A minibinder for oyster caspase recruitment domain-containing protein 11

A histidine sat in the middle of our site on caspase recruitment domain-containing protein 11 from Crassostrea gigas, with a proline and tyrosines nearby and lysines around them. An 80-residue minibinder met this surface mainly through its first and fourth helices. Every structure and binding outcome here was computed, and none had experimental support.

The target sequence: MSDDEEKDIFEELIERKRYKIVKYINAQVFFDKLREVKVLSMDDTQEISSKPTRRQQAGYFLDILQTKGDNGVKKFLEILEWEYPHVFKDVTNKDAREPPTDYLKHRERGYKHMGRPGRWG

The starting binder: SIDELIEDIEIMLRVMDPRTRGYLRQLRELARALRSGSMESEEILRRLRQVKASVRGMSGNRRNILEYMIDDIMEMARAQ

Structure prediction before any mutation:
Amino acid sequence: MSDDEEKDIFEELIERKRYKIVKYINAQVFFDKLREVKVLSMDDTQEISSKPTRRQQAGYFLDILQTKGDNGVKKFLEILEWEYPHVFKDVTNKDAREPPTDYLKHRERGYKHMGRPGRWG
Amino acid sequence: SIDELIEDIEIMLRVMDPRTRGYLRQLRELARALRSGSMESEEILRRLRQVKASVRGMSGNRRNILEYMIDDIMEMARAQ
């Protein structure tokens, strides 16, 4: 199967709504979970964080996400659904739902090492 | 557009935590007042500044989302 199908999914869902995604998201919100599931590497998060503005970080994050295939897009959409339900609706045309209890427990385990509220701004 | 912003608020009201929903309801009221013309733009701006000051006590992503929405409404109110 060619990479075109994977990029088509990104183009169908993410690129079409790039402006709204970049307007609202803070890329840092996605880092812990996407590193946990190995969609992003440490180098990826350092490169994203090196950009001088939130919008530039968000745009570069999406550029990197484009290289991570369908699984990367699916994991991004899970987080988007729970953190940015209005953006999720625009991207997918689906209504966001409350996170399941298992997600909250799983997120707490990953989140524990970050610990401090001010990390995301 | 103001209609798009009101729709975004409605989407978030269904799933956000109670504190964030409290602020979202205030923003919805002000956005609706702006759309209908039932409140003067200066009064809308004054109330938005109060909401913005109130959300500073929040942290993380919820504060950012609310601040972006507040700023969007303020920009629309100033353009009126």

Each variant was compared with the reference, meaning the best design so far. Swaps always refer to binder residues.

1. N61R replaced a helix 4 asparagine that lay against target V29 and Y84 and hydrogen-bonded to Y84 and the E83 backbone. The prediction marked it as strongly affinity-reducing. The binder could not be placed reliably, and arginine was probably too long for this snug polar spot.

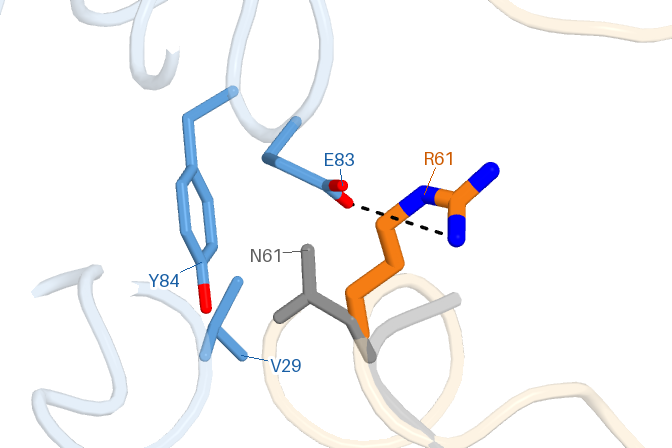
N61R beside target V29, E83 and Y84, with the old side chain gray, the new one orange and target residues blue. Here and below, any dashes link polar atoms that lie close in one sampled model; a bond that most other predictions lack is treated as absent in the text.

2. D8Y/I65L changed a helix 1 aspartate, which paired with target K20 and touched H86, and a helix 4 isoleucine resting on target Y84 and H86. Relative to the reference, the pair was predicted to disfavor complex formation sharply. No dependable arrangement emerged. Either the lost charge or the altered packing could have been responsible.

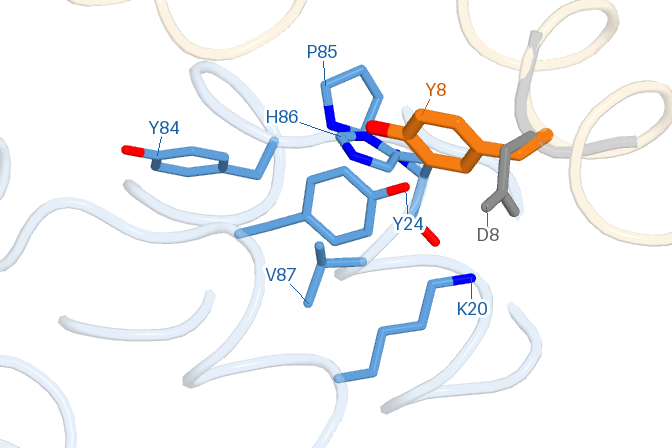
D8Y, laid onto the earlier design's pose, near target K20, Y24 and H86.

3. N64E put an acid on helix 4, where asparagine had only grazed target N26 and W120. The computed binding call was essentially unchanged. The glutamate reached target N26 with a hydrogen bond, perhaps gaining little over bonding to water, and the swap was not kept.

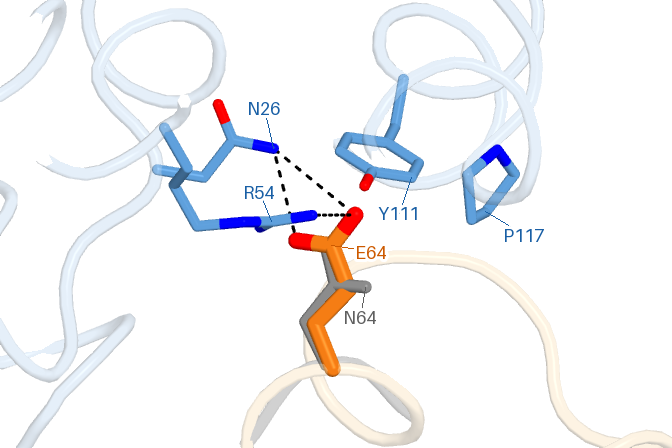
N64E near target N26 and R54, with the old binder laid onto the new pose.

4. I11N replaced a helix 1 isoleucine that leaned on target P85, H86 and K89. The model left the interface about as strong as before. Asparagine retained only the K89 contact, the binder shifted, and its R62 lost a salt bridge to target E83. The contacts did not explain this tolerance, and the reference stood.

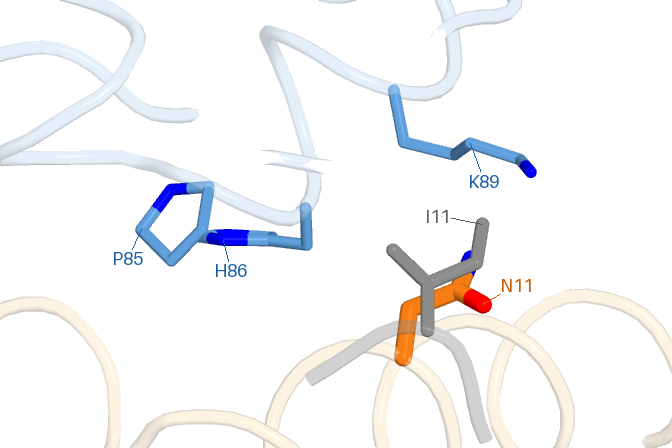
I11N beside target P85, H86 and K89.

5. E4K reversed the charge of a helix 1 glutamate that paired with target K20 while sitting near target D90. In silico, affinity was expected to stay about the same. Lysine paired with D90 and sat near K20, apparently exchanging one mix of attraction and repulsion for another. The reference kept E4.

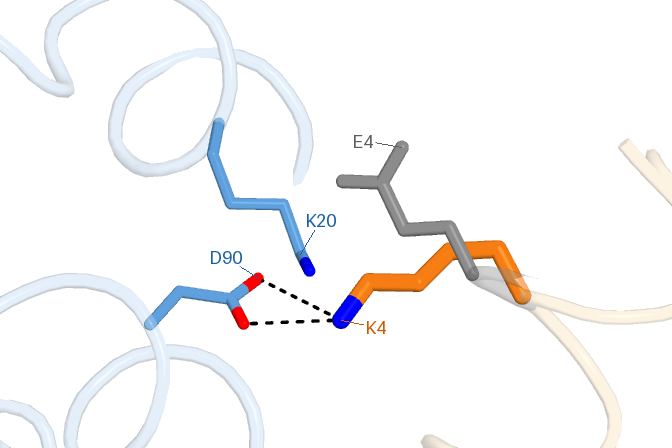
E4K with target K20 and D90.

6. D8H/M16Y changed the aspartate facing target K20 and H86, along with a loop methionine touching target P85. This variant was predicted to engage the target far less strongly than the reference did. Its placement was uncertain. A mostly neutral histidine would be a poor partner for K20, although the bulky tyrosine may also have contributed.

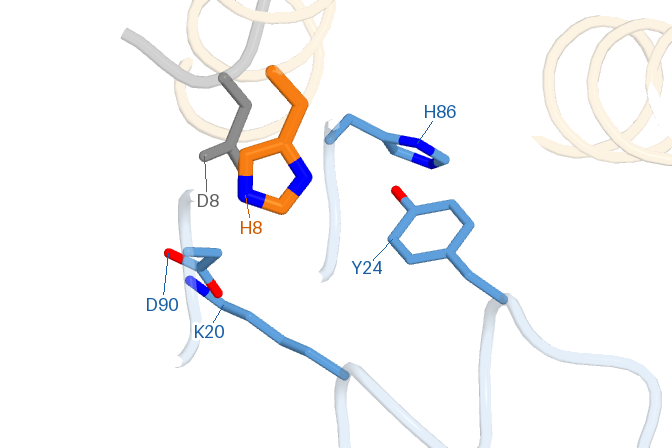
D8H among target K20, Y24, H86 and D90.

7. M16A trimmed that same methionine beside target P85. It was annotated as affinity-neutral in the prediction and was not carried forward. Alanine made no lasting contact, and binder R62 lost its bridge to target E83. Binder M12 now touched P85, possibly covering for the missing side chain.

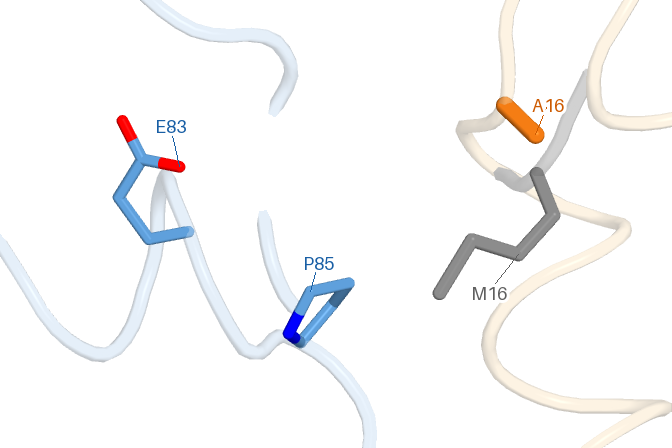
M16A near target E83 and P85.

8. N61K/N64Y replaced both the asparagine bonded to target E83 and Y84 and the one skimming target N26 and W120. In the model, complex formation seemed much less favorable than with the reference. There was no trustworthy structure to inspect. The resemblance to N61R suggested trouble with a long cation at position 61, but neither swap was tested alone.

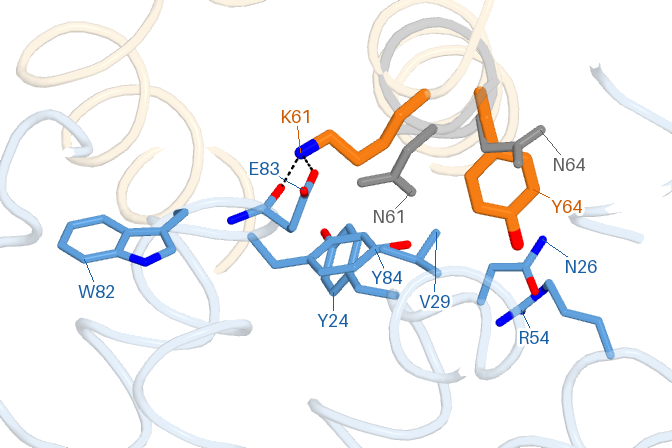
N61K/N64Y near target N26, V29, E83 and Y84.

9. Y23F/Y68E changed a helix 2 tyrosine with no persistent target contact, and a helix 4 tyrosine that lay against target Y24 and R54 and hydrogen-bonded to R54. Predicted binding was weakened, and the docking was unresolved. Since only position 68 had been in the interface, a charge against the Y24 ring was the likelier cause.

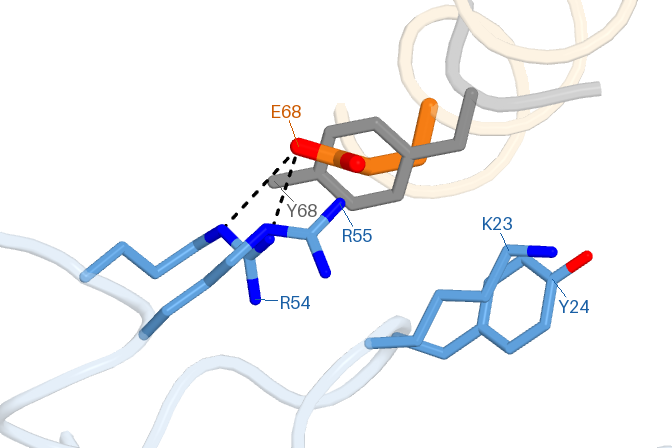
Y68E beside target K23, Y24, R54 and R55.

10. D8Y, now alone, replaced the aspartate that bridged to target K20 and rested on H86. The model said it greatly weakened the interface, and offered no reliable placement. This swap was therefore enough to do the damage without I65L, presumably through lost charge pairing, added bulk, or both.

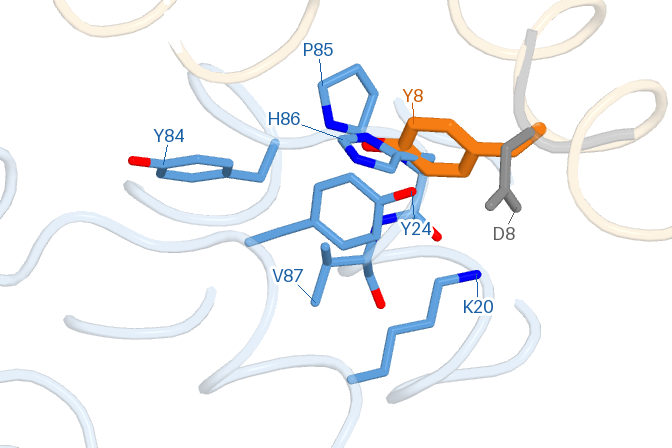
D8Y, laid onto the earlier design's pose, with target K20, Y84, P85 and H86.

11. Y68I put a branched hydrocarbon in place of the tyrosine touching target Y24 and R54. In silico, it was expected to raise affinity greatly, and it became the reference. Isoleucine nestled against target K23 and Y24, while the R54 contacts disappeared, as did the bridge from binder R14 to target D95. A compact nonpolar fit apparently outweighed those polar links.

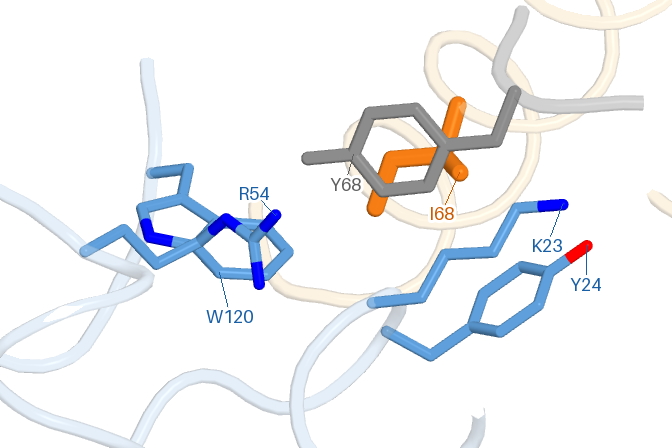
Y68I among target K23, Y24, R54 and W120.

12. M12W/D72I changed a helix 1 methionine on target H86 and a helix 4 aspartate paired with target K23. The variant engaged the target far less strongly in the model, with no convincing bound arrangement. Crowding by tryptophan and loss of the salt bridge were both plausible causes.

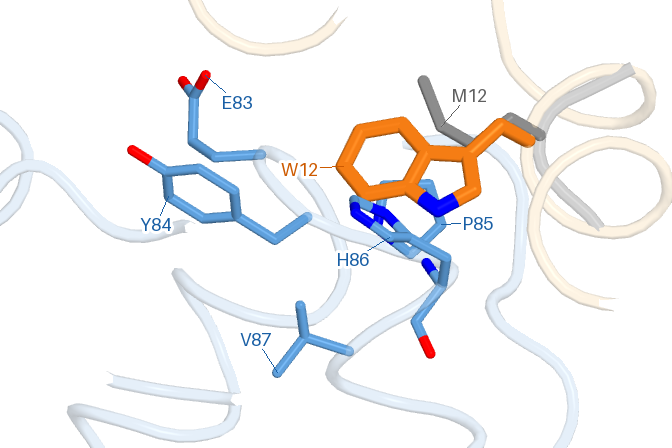
M12W, laid onto the earlier design's pose, near target Y84, P85 and H86.

13. R63D reversed a helix 4 charge that only brushed target W120 and G121. Its computed annotation was affinity-neutral, so the reference stayed. Aspartate found no stable partner, and binder N61 lost its hydrogen bond and packing with target Y84. Position 63 appeared to contribute little directly.

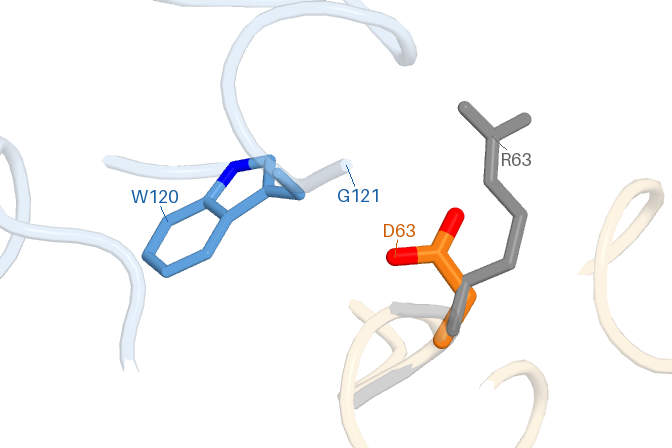
R63D beside target W120 and G121.

14. M16A/I68D shortened the methionine on target P85 and replaced the isoleucine against target K23 and Y24. Relative to the reference, it was predicted to disfavor the complex heavily, and the new contacts could not be read reliably. M16A had been tolerated earlier, so suspicion fell on aspartate, which is costly to strip of water and press against a ring.

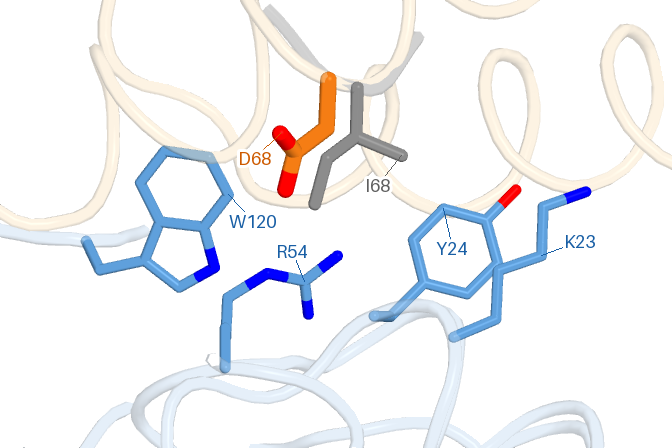
I68D near target K23, Y24 and R54.

15. N61Q lengthened the amide that, in this reference, hydrogen-bonded to target E83 and Y84 and lay against Y84. The modelled binding call was weaker. Glutamine touched both residues and still bonded to E83, but no longer to Y84. R63D had lost that bond without penalty, so the extra length may have mattered more than the bond itself.

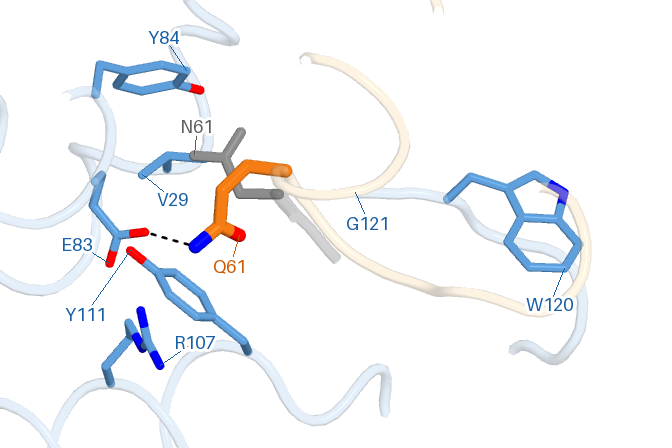
N61Q among target V29, E83, Y84 and Y111.

16. R63S/N64E changed neighbors in glancing contact with target W120 and, for the arginine, G121. The model said the pair strengthened the interface, and both swaps joined Y68I in the reference. Serine made no consistent contact, while glutamate touched and hydrogen-bonded to target N26. That bond may have helped, but N64E alone had been neutral in the starting design, so neither swap could take sole credit.

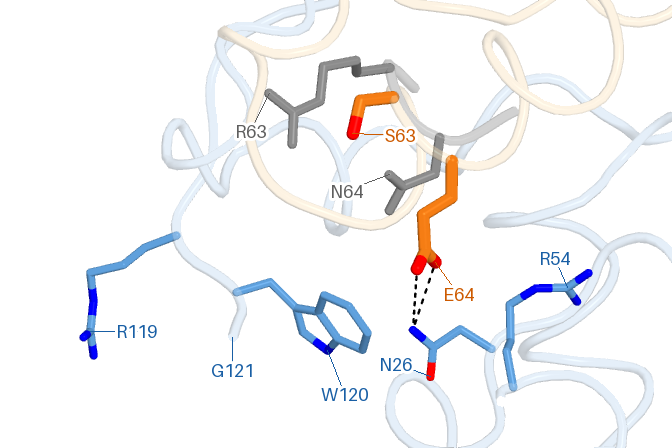
R63S/N64E near target N26, R54, W120 and G121.

17. R62P replaced a helix 4 arginine that formed a salt bridge with target E83. The calculation pointed to higher affinity, and the swap was carried forward. Proline and binder N61 both settled against target Y111, though N61 lost its bond to the E83 backbone. The new packing probably helped, and proline's rigid ring is often well tolerated near the start of a helix.

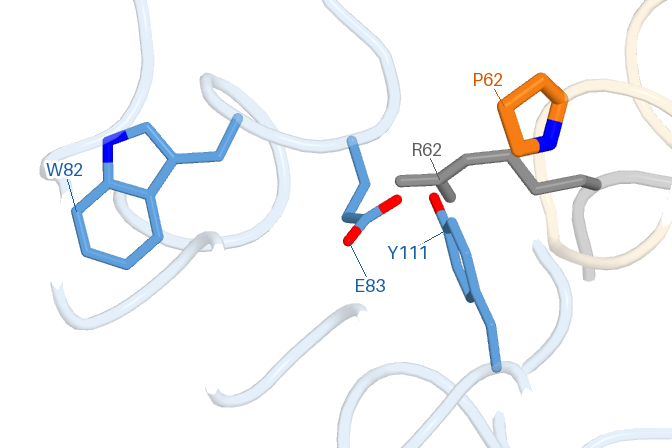
R62P beside target W82, E83 and Y111.

18. D72L put a hydrophobic side chain where aspartate had paired with target K23. The variant was predicted to engage the target much less strongly than the reference did. Leucine scarcely reached K23 or Y24, and binder I68 lost its hold on K23. Binder N61 left target Y111 and regained its E83 backbone bond. The salt bridge seemed to help seat the whole helix, in keeping with M12W/D72I.

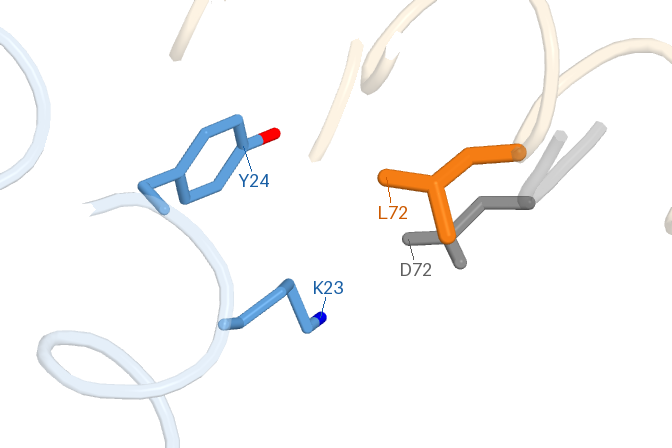
D72L with target K23 and Y24.

19. M12I introduced branching where methionine rested on target H86. The prediction classed it as affinity-reducing, and it was dropped. Isoleucine touched target P85 as well as H86, so the contacts alone did not explain the loss. A flexible, unbranched chain may simply have fitted better.

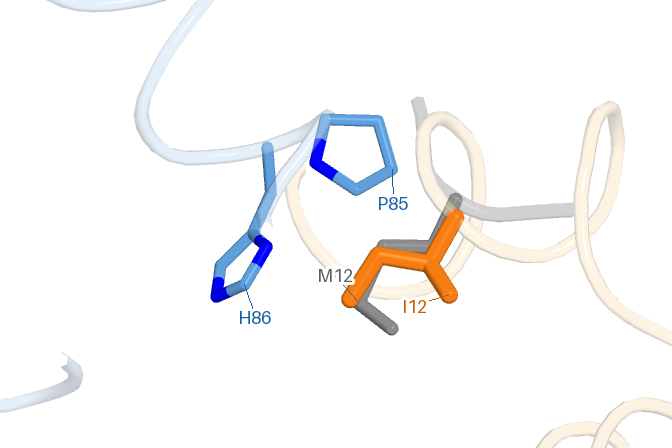
M12I beside target P85 and H86.

The best design overall was variant 17, carrying R62P/R63S/N64E/Y68I. It had a confidently modelled interface and was predicted to bind far better than the start.

Its sequence: SIDELIEDIEIMLRVMDPRTRGYLRQLRELARALRSGSMESEEILRRLRQVKASVRGMSGNPSEILEIMIDDIMEMARAQ

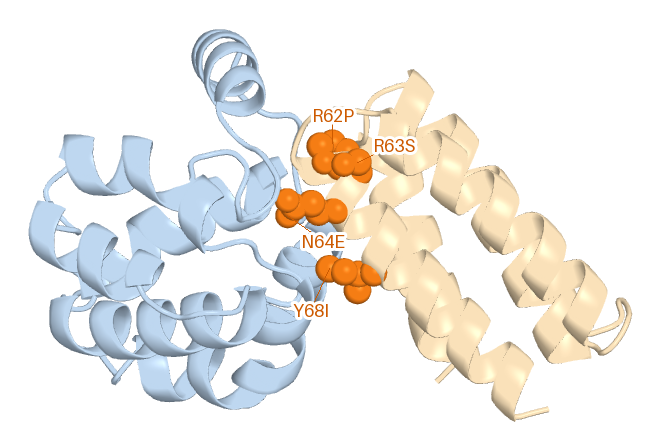
The whole final complex, with the target pale blue, the binder pale orange and side chains that differ from the start as orange spheres.

So what did this target want? The predictions favored nonpolar packing flanked by acids, with binder D8 facing target K20 and binder D72 facing target K23. Binder I11, M12, V15 and M16 covered the target's P85 and H86 patch. Methionine was preferred at position 12, whereas 11 tolerated asparagine and 16 tolerated alanine. Binder I65, I68 and M69 gathered on target Y24, and a compact hydrophobic residue at 68 gave the largest predicted gain.

Near target E83, Y84 and Y111, the predictions favored a short amide at binder position 61 and proline at 62. Serine at 63 was favored in combination with a glutamate at 64 that reached target N26. Salt bridges from binder positions 4, 14 and 62 appeared dispensable. The changes to avoid, by these predictions, were rings in place of the acid at 8, hydrophobic residues in place of the acid at 72, longer side chains at 61 and a negative charge at 68.